Designing an antibody Fv against an Adhaeribacter STAS domain

The starting design is an antibody Fv whose VH and VL chains sit together on a mostly helical face of its target, a STAS domain-containing protein from Adhaeribacter. Every structure and every effect on binding described here is computed, not measured.

Target sequence: MEINTYLKQDHYLISISGDIDSDKLIYLNNNLDKCLEVSTPAILIDCNHLTHVCVAGLRSLLRYQKLFQNQNKVIVLFGLQPKLEAVFFETGLDRFISLASSYNQALNLIRRN

Starting design: VH: EVKLLESGPGLVAPSESLSITCTISGFSLTKYDISWIRQPPGKGLEWLGVIRSDGKKYFNSLFKSRLSITRDNSKSQVFLEMDSLQTDDTAMYYCAKHEGRLLIVYWGQGTSVTVSS VL: EIVMTQSPKFMSTSIGDRVNITCKATQNVDFFVTWYQQKPGQSPQALIFLTFLNNTGVPARFTGSGSGTDFTLTINNVKSEDLADYFCLQTSRFPHTFGSGTKLEIK

Backbone model:
């Protein structure tokens, strides 16, 4: 699993590649903790190369969504592969986490105001 | 607006069958799962079974031999049938809409069924 | 079958109190637990999804916590409208199973 981050004017961009397994949760959480410290109003997560997320990883994403919401930050995941997107719909996680099909669509969501 | 409304016979004699209709509006049965749940008077909730959006069915093993769940997508209706009723089948019967597979979100108001001679 | 053991069965409390209601599962259910409130004469209403996520319109004084087998619903600053039965539900495995319920009353 590889995480790359990019600070933009109005969002913090995180690109996640590979599998989020239980042994990678500390690495994932450390990077998401940094997102709590940035001053941007939005966090965008590029999921185009994200291939798998374990149950504990899904819980972690929900926990950070709640923490970002408490800071009035918007979080958007974009580019989920069809198999992983189906997991979000089947578990009801899409009720709580905003999804977009592409980076450009995610930008449109955060820039409507 | 999501709505679910149960309609049943009210009173059923012992050893006879129960048939309850759940009429839904505001969503499609081909996209969302429907569970059936009951609540005996003054007691807790018992999950009876589910019909999934693809039509597959899963039942609580305690009731599986006596239960049937079917649907008519064109009429927006789901049907619960239970055979060989006894007095301990007296309960409020609910249908409920899922969001995905794991969230049971919207409940009907319930229909009371009493099993008595 | 996963048994959800809910505690306490009955609780009498005062307005303004903090209340904890627990559910213990006989097997790991990850975080797939929902909490319901049922007021007298009404159908259940969902309070908390996925252990800790408040349903739309549910006040922040309701919170959920736990994981695996141990789960807690917390009601901070209890109000008169909180008089109800409370139930947990696991949906990790079939059959889906409810806790036996907790009746909350005000002194």
């Amino acid at each position: 699993m590889e995480i790359n981050t990019y600070l933009k004017q109005d969002h913090y961009l995180i690109s996640i590649s590979g599998d989020i397994d239980s042994d990678k949760l500390i690495y994932l959480n450390n990077n998401l903790d940094k997102c709590l410290e940035v001053s941007t109003p939005a966090i965008l997560i590029d999921c185009n190369h994200l291939t798998h997320v374990c149950v504990a990883g899904l819980r972690s994403l929900l926990r950070y969504q709640k923490l970002f919401q408490n800071q009035n930050k918007v979080i958007v995941l974009f580019g989920l592969q069809p198999k992983l997107e189906a997991v979000f719909f089947e578990t009801g996680l899409d009720r709580f986490i905003s999804l977009a099909s592409s980076y450009n669509q995610a930008l449109n969501l955060i820039r409507r105001n | 607006e999501v709505k679910l409304l149960e309609s049943g016979p009210g009173l059923v004699a012992p050893s006879e069958s129960l048939s309850i209709t759940c009429t839904i509006s505001g969503f499609s049965l081909t996209k969302y799962d429907i569970s059936w749940i009951r609540q005996p008077p003054g007691k807790g909730l018992e999950w009876l079974g589910v019909i999934r959006s693809d039509g597959k069915k899963y039942f609580n093993s305690l009731f599986k031999s006596r239960l049937s769940i079917t649907r008519d997508n064109s009429k927006s209706q789901v049907f619960l049938e239970m055979d060989s009723l006894q007095t301990d089948d007296t309960a409020m019967y609910y249908c409920a809409k899922h969001e995905g597979r794991l969230l049971i979100v919207y409940w009907g108001q319930g229909t009371s069924v009493t099993v008595s001679s | 079958e996963i048994v959800m053991t809910q505690s306490p069965k009955f609780m009498s409390t005062s307005i303004g109190d903090r209340v904890n209601i627990t559910c213990k599962a006989t097997q790991n259910v990850d975080f797939f637990v929902t909490w319901y409130q049922q007021k007298p004469g009404q159908s259940p209403q969902a309070l908390i999804f996925l252990t800790f996520l408040n349903n739309t319109g549910v006040p922040a004084r309701f919170t959920g916590s736990g994981s695996g087998t141990d789960f807690t619903l917390t009601i901070n600053n209890v109000k008169s409208e909180d008089l109800a039965d409370y139930f947990c539900l696991q949906t990790s495995r079939f059959p889906h199973t409810f806790g036996s319920g907790t009746k909350l009353e005000i002194k």

Numbering runs sequentially along each chain. Binder residues are marked VH or VL, and unmarked residues belong to the target.

From CDR-H3, VH E99 and VH R101 form salt bridges with R95 and E90, respectively, while VH L102 rests on T91 and VH L103 on G92. VL F31 lies across V55, L58, R59 and L62, and VL F52 meets R59, L62 and R63. VL F49, VL L50 and VL L53 gather around F96. Each round edits the incumbent, the best design so far.

What happens with VH G100Q/L103F and VL N55D? Predicted affinity falls, so the start remains the incumbent. VH Q100 reaches G92 and R95, VH F103 adds R95 and F96, and VL D55 turns a hydrogen bond with R95 into a salt bridge. However, VH R101 loses its backbone hydrogen bond to E90, which may outweigh those gains.

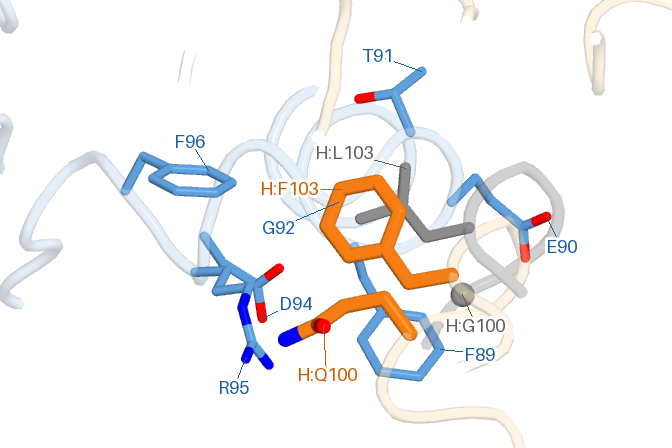
VH G100Q/L103F near E90, G92, R95 and F96, with old side chains in gray, new ones in orange and target residues in blue. These views use one predicted model apiece and draw its polar contacts as dashes; the text follows the consensus of the predictions, so the two can differ.

How does the framework edit VL F49L fare? It lowers predicted affinity. Leucine still touches F96, and VL F31 gains L93, so the contacts offer no clear cause. Perhaps an aromatic ring fits F96 better.

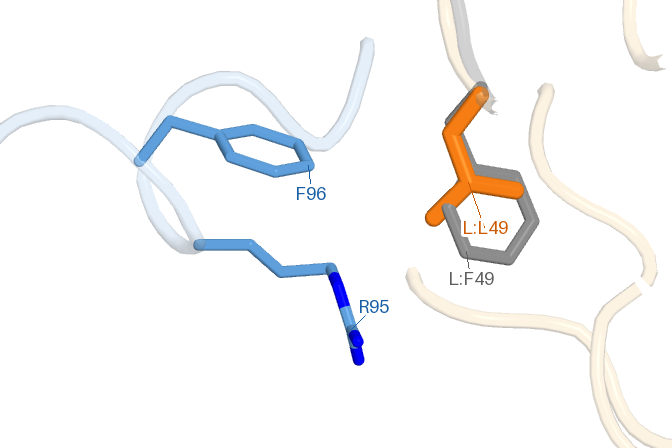
VL F49L beside R95 and F96.

What about VH G100P/R101L with VL F52Y? Predicted affinity falls sharply, and the complex cannot be placed reliably enough to read new contacts. Proline might restrict the loop beside E90, but that is conjecture.

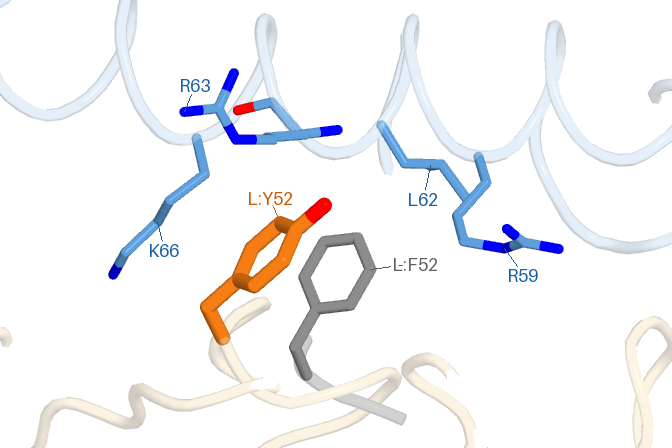
VL F52Y with R59, L62, R63 and K66.

Where do VH E99D/L103W and VL F52E lead? To a fall in predicted affinity. VH D99 keeps the R95 salt bridge, VH W103 adds a hydrogen bond to the T91 backbone, and VL E52 trades packing and a backbone bond for salt bridges with R59 and R63. Meanwhile VL F49 and VL L50 leave F96, and VL N55 releases R95. The new charge pairs seem a poor exchange for those losses.

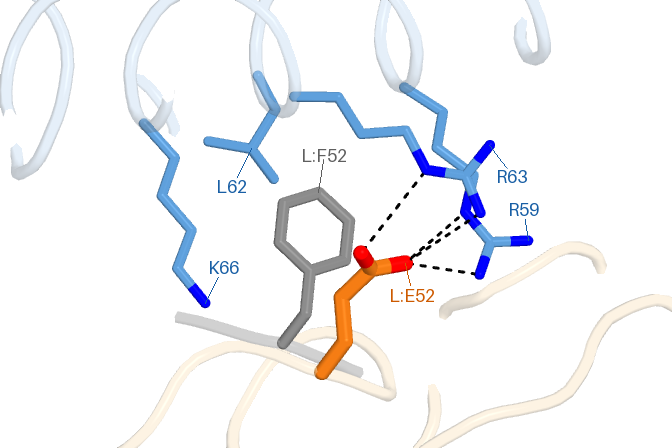
VL F52E among R59, L62, R63 and K66.

Suppose the edits are VH R101L/L102K and VL F52L? Predicted affinity rises, and this design becomes the incumbent. VH L101 gives up the salt bridge to E90 but keeps the backbone bond, VH K102 adds its own backbone bond there, and VH R52 in CDR-H2 takes over the salt bridge. VL L52 sheds the ring's packing while keeping its backbone bond to K66. A better hold on E90 is a plausible cause, though no single edit can be credited.

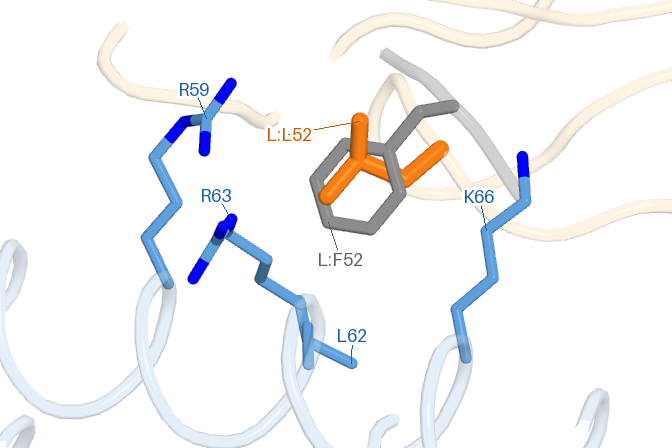
VL F52L facing R59, L62, R63 and K66.

What follows from VH L101Y with VL F32S/L50W? A steep fall in predicted affinity. VH Y101 keeps the leucine's contacts, but VL S32 lets go of T91, and VL W50 touches T91 in place of L93 and F96. VH R52 and VH K102 also lose their hold on the target, suggesting a disturbance that spreads across both chains.

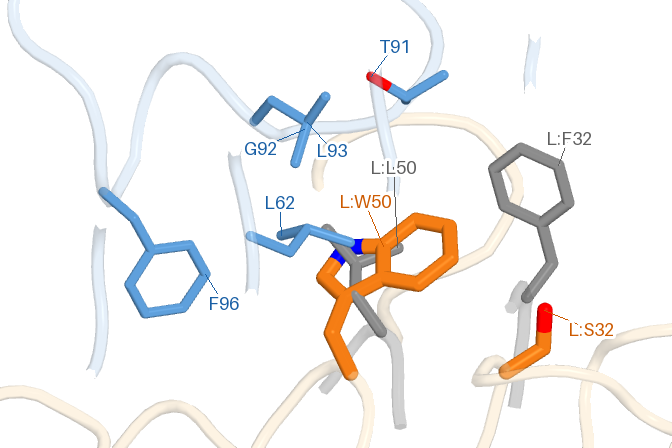
VL F32S/L50W near L62, T91, L93 and F96.

How do VH L101A/K102V and VL N55H compare? Predicted affinity falls. The hydrogen bonds at the edited positions survive, but the short VH A101 no longer leans on E90, and VL F49 loses R95. Thinner packing may be the cost.

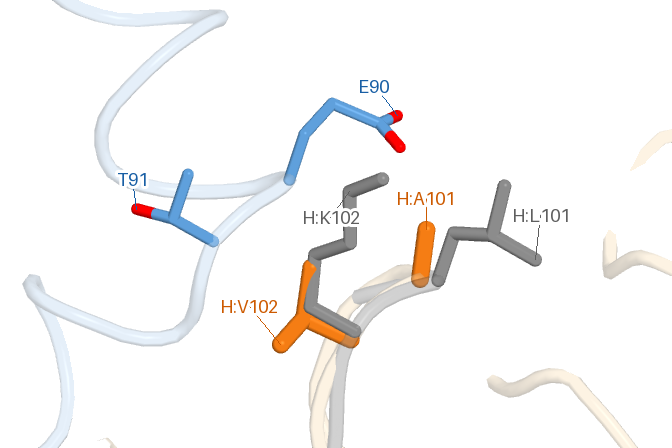
VH L101A/K102V alongside E90 and T91.

What does VH E99H do alone? It raises predicted affinity and is carried forward. Where glutamate made a salt bridge with R95, histidine lies against F89 and R95 and hydrogen bonds to D94. VH Y32 also meets F89, VH L101 adds a bond to E90, and VL F31 reaches L93. The polar ring apparently suits this patch of aromatic and charged residues better than a simple charge pair does.

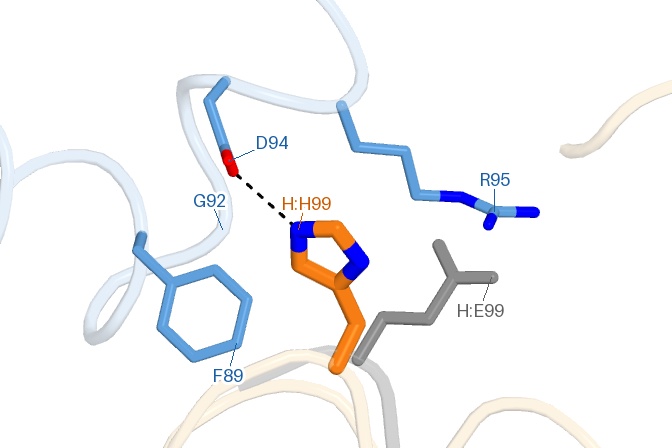
VH E99H with F89, G92, D94 and R95.

And VH Y106K, at the end of CDR-H3? Predicted affinity is about level, and the incumbent stays. Tyrosine only grazes R95 and lysine finds no lasting partner. Although VH L103 slips off R95, this position appears peripheral.

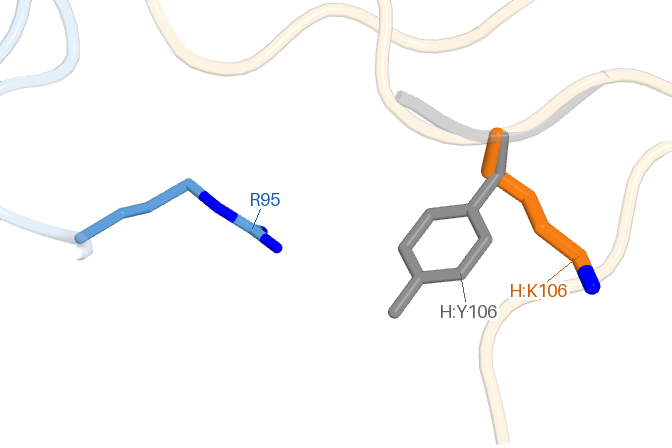
VH Y106K near R95.

What comes of VH K102D with VL D30L/F49Y? Predicted affinity drops steeply, with no dependable arrangement of the complex to inspect. The old residues met E90, T91, V55 and F96. An aspartate near E90 could be repelled, but its effect cannot be separated from the others.

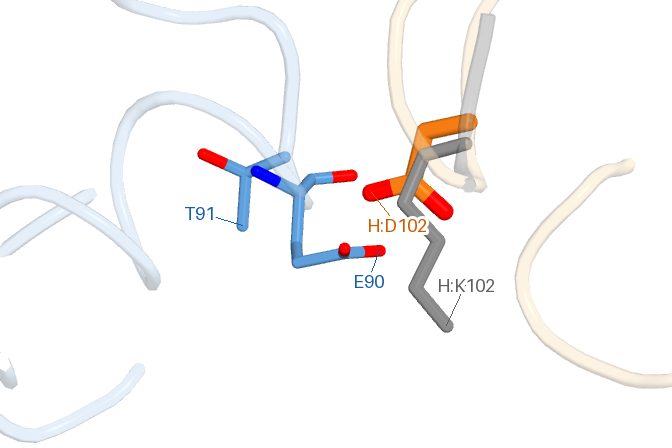
VH K102D beside E90 and T91.

How does the design respond to VH H99N and VL F31D/L50I? With a large fall in predicted affinity. VH N99 only brushes the target, losing the histidine's hold on F89 and D94. VL D31 exchanges broad packing for a salt bridge with R59, and VL I50 loses F96. Reduced cover of nonpolar surface is the likely reason.

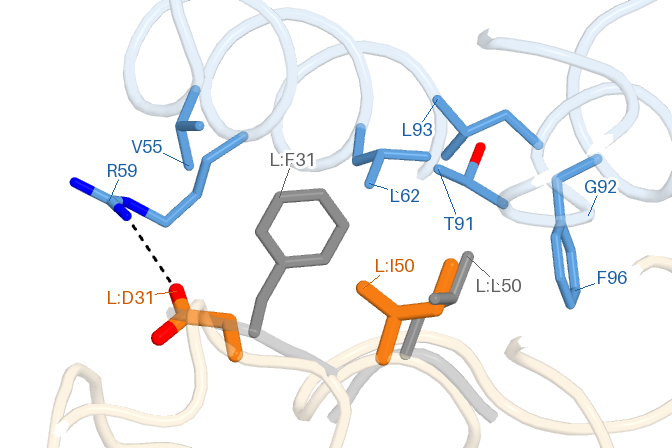
VL F31D/L50I with V55, R59, L62, L93 and F96.

What is the effect of VH L103Q? Predicted affinity holds about steady, so the edit is not kept. Glutamine stays on G92 and adds hydrogen bonds to R95 and the backbone of T91 and G92. Elsewhere some packing is gained, but VL F31 loses L93 and VL L50 loses F96. The new bonds may only repay those losses and the cost of taking an amide out of water.

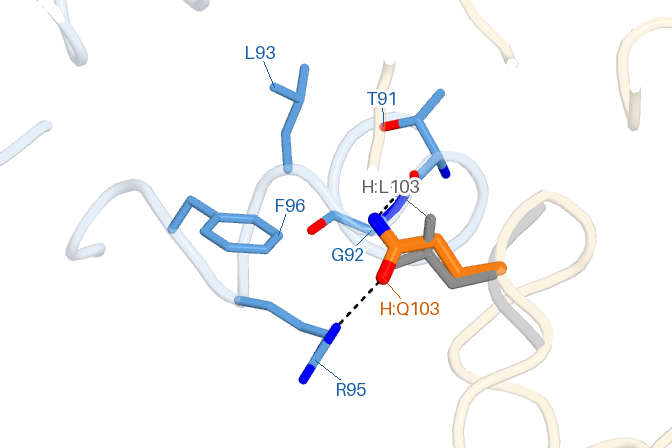
VH L103Q next to T91, G92 and R95.

Where does VH H99E/L101H/K102L take the design? Predicted affinity falls a long way. VH E99 recovers the R95 salt bridge at the expense of F89 and D94. VH H101 still meets E90, but VH L102 loses its backbone bond there and VH R52 its salt bridge. This probably undoes much of the earlier gains.

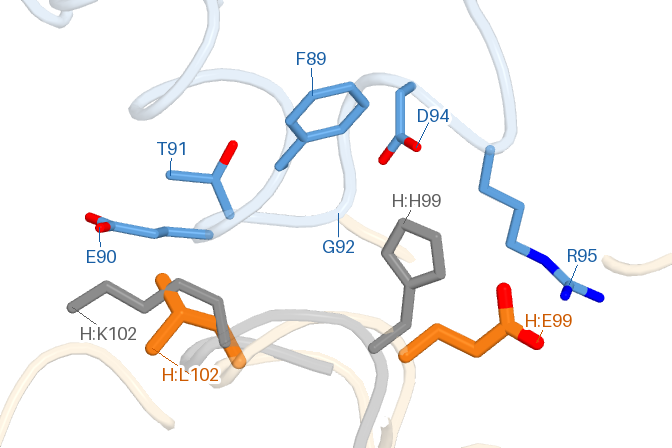
VH H99E/K102L with F89, E90, T91, D94 and R95.

What about VL L52I? Predicted affinity is essentially unchanged, and leucine stays. Isoleucine keeps the backbone bond to K66 and adds side-chain contact with L62, R63 and K66, so extra packing at this spot seems to be worth little.

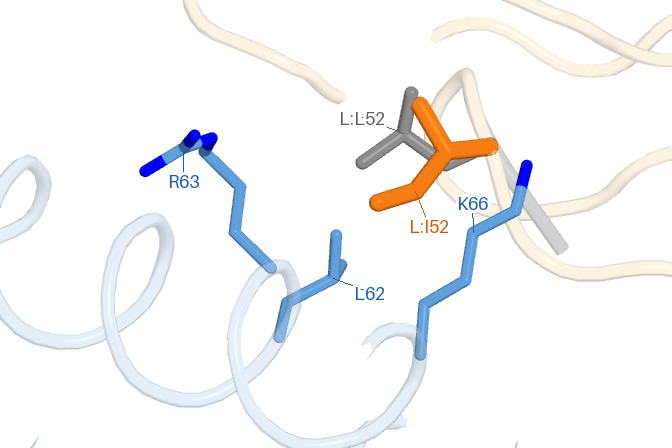
VL L52I against L62, R63 and K66.

What results from VH K102L with VL T51V/F94Y? Predicted affinity falls sharply. Neither VL position has a stable target contact before or after, and VH L102 keeps the lysine's contacts. Yet E90 loses its salt bridge with VH R52 and a hydrogen bond from VH L101, and VH L103 leaves R95. The damage looks indirect, and which edit causes it is unresolved.

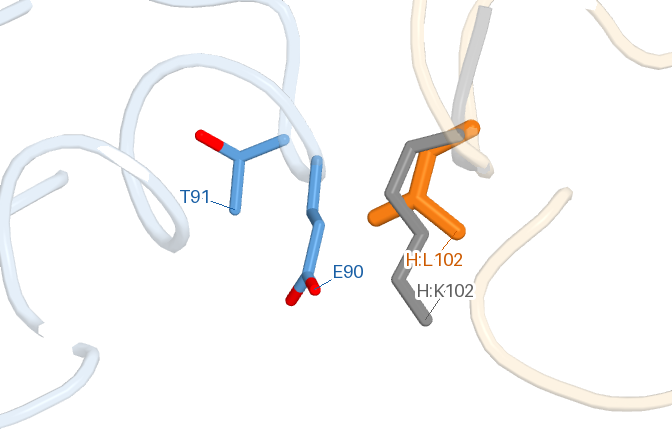
VH K102L near E90 and T91.

How does VL L53M, in CDR-L2, turn out? Predicted affinity rises, giving a new incumbent. Methionine stays on L62 and F96 but leaves K66, which VL L52 now rests against. Its flexible chain may fit the hydrophobic surface better, though such similar contacts do not settle the reason.

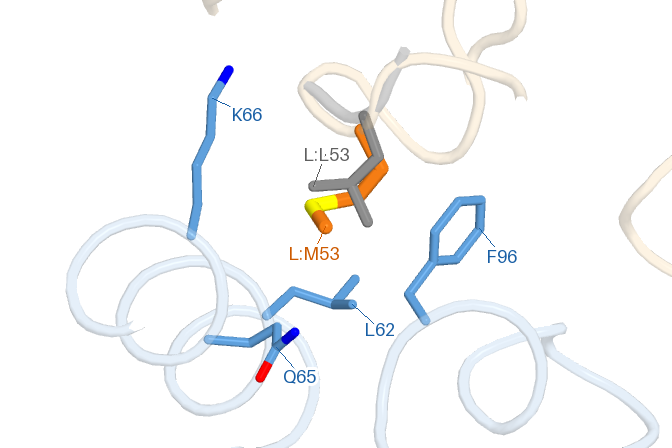
VL L53M with L62, Q65, K66 and F96.

What does VH L103K bring? Predicted affinity falls, and the edit is dropped. Lysine abandons G92 and R95 for F96, possibly repelled by the arginine. VH D33 also ends up close to the like-charged E90.

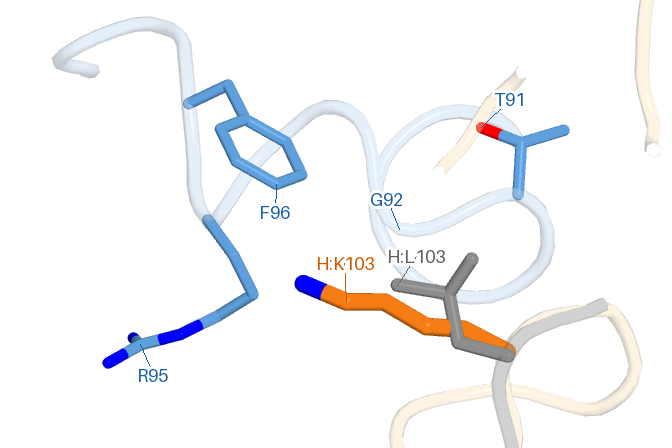
VH L103K among T91, G92, R95 and F96.

The best design overall carries VH E99H/R101L/L102K and VL F52L/L53M. Its predicted affinity is far above that of the start, and its interface is modelled with confidence.

Final design: VH: EVKLLESGPGLVAPSESLSITCTISGFSLTKYDISWIRQPPGKGLEWLGVIRSDGKKYFNSLFKSRLSITRDNSKSQVFLEMDSLQTDDTAMYYCAKHHGLKLIVYWGQGTSVTVSS VL: EIVMTQSPKFMSTSIGDRVNITCKATQNVDFFVTWYQQKPGQSPQALIFLTLMNNTGVPARFTGSGSGTDFTLTINNVKSEDLADYFCLQTSRFPHTFGSGTKLEIK

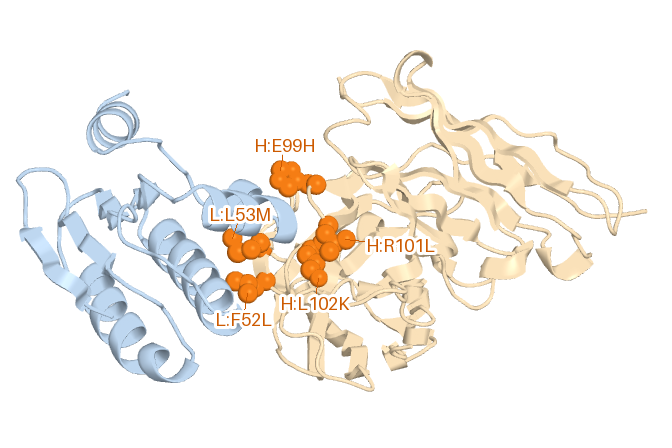
The whole final complex, with the target in pale blue, the binder in pale orange and side chains that differ from the start as orange spheres.

On the stretch from F89 to R95, the predictions favor a mix of packing and hydrogen bonds. Histidine at VH 99 is the best-supported choice, spanning F89, D94 and R95. E90 is held by the backbones of VH L101 and VH K102 and by the charge of VH R52, although the leucine and lysine are only ever tested in combinations. VH 103 accepts leucine or glutamine, while lysine is disfavored.

On the surface formed by V55, L58, L62, L93 and F96, the predictions favor hydrophobic side chains. Single edits support phenylalanine at VL 49 and methionine at VL 53, and combined edits suggest keeping VL F31 and VL L50. VL 52 can be leucine or isoleucine, with its backbone bonded to K66. The changes to avoid, on these predictions, are those that uncover F96, loosen the network around E90, or trade broad packing for salt bridges.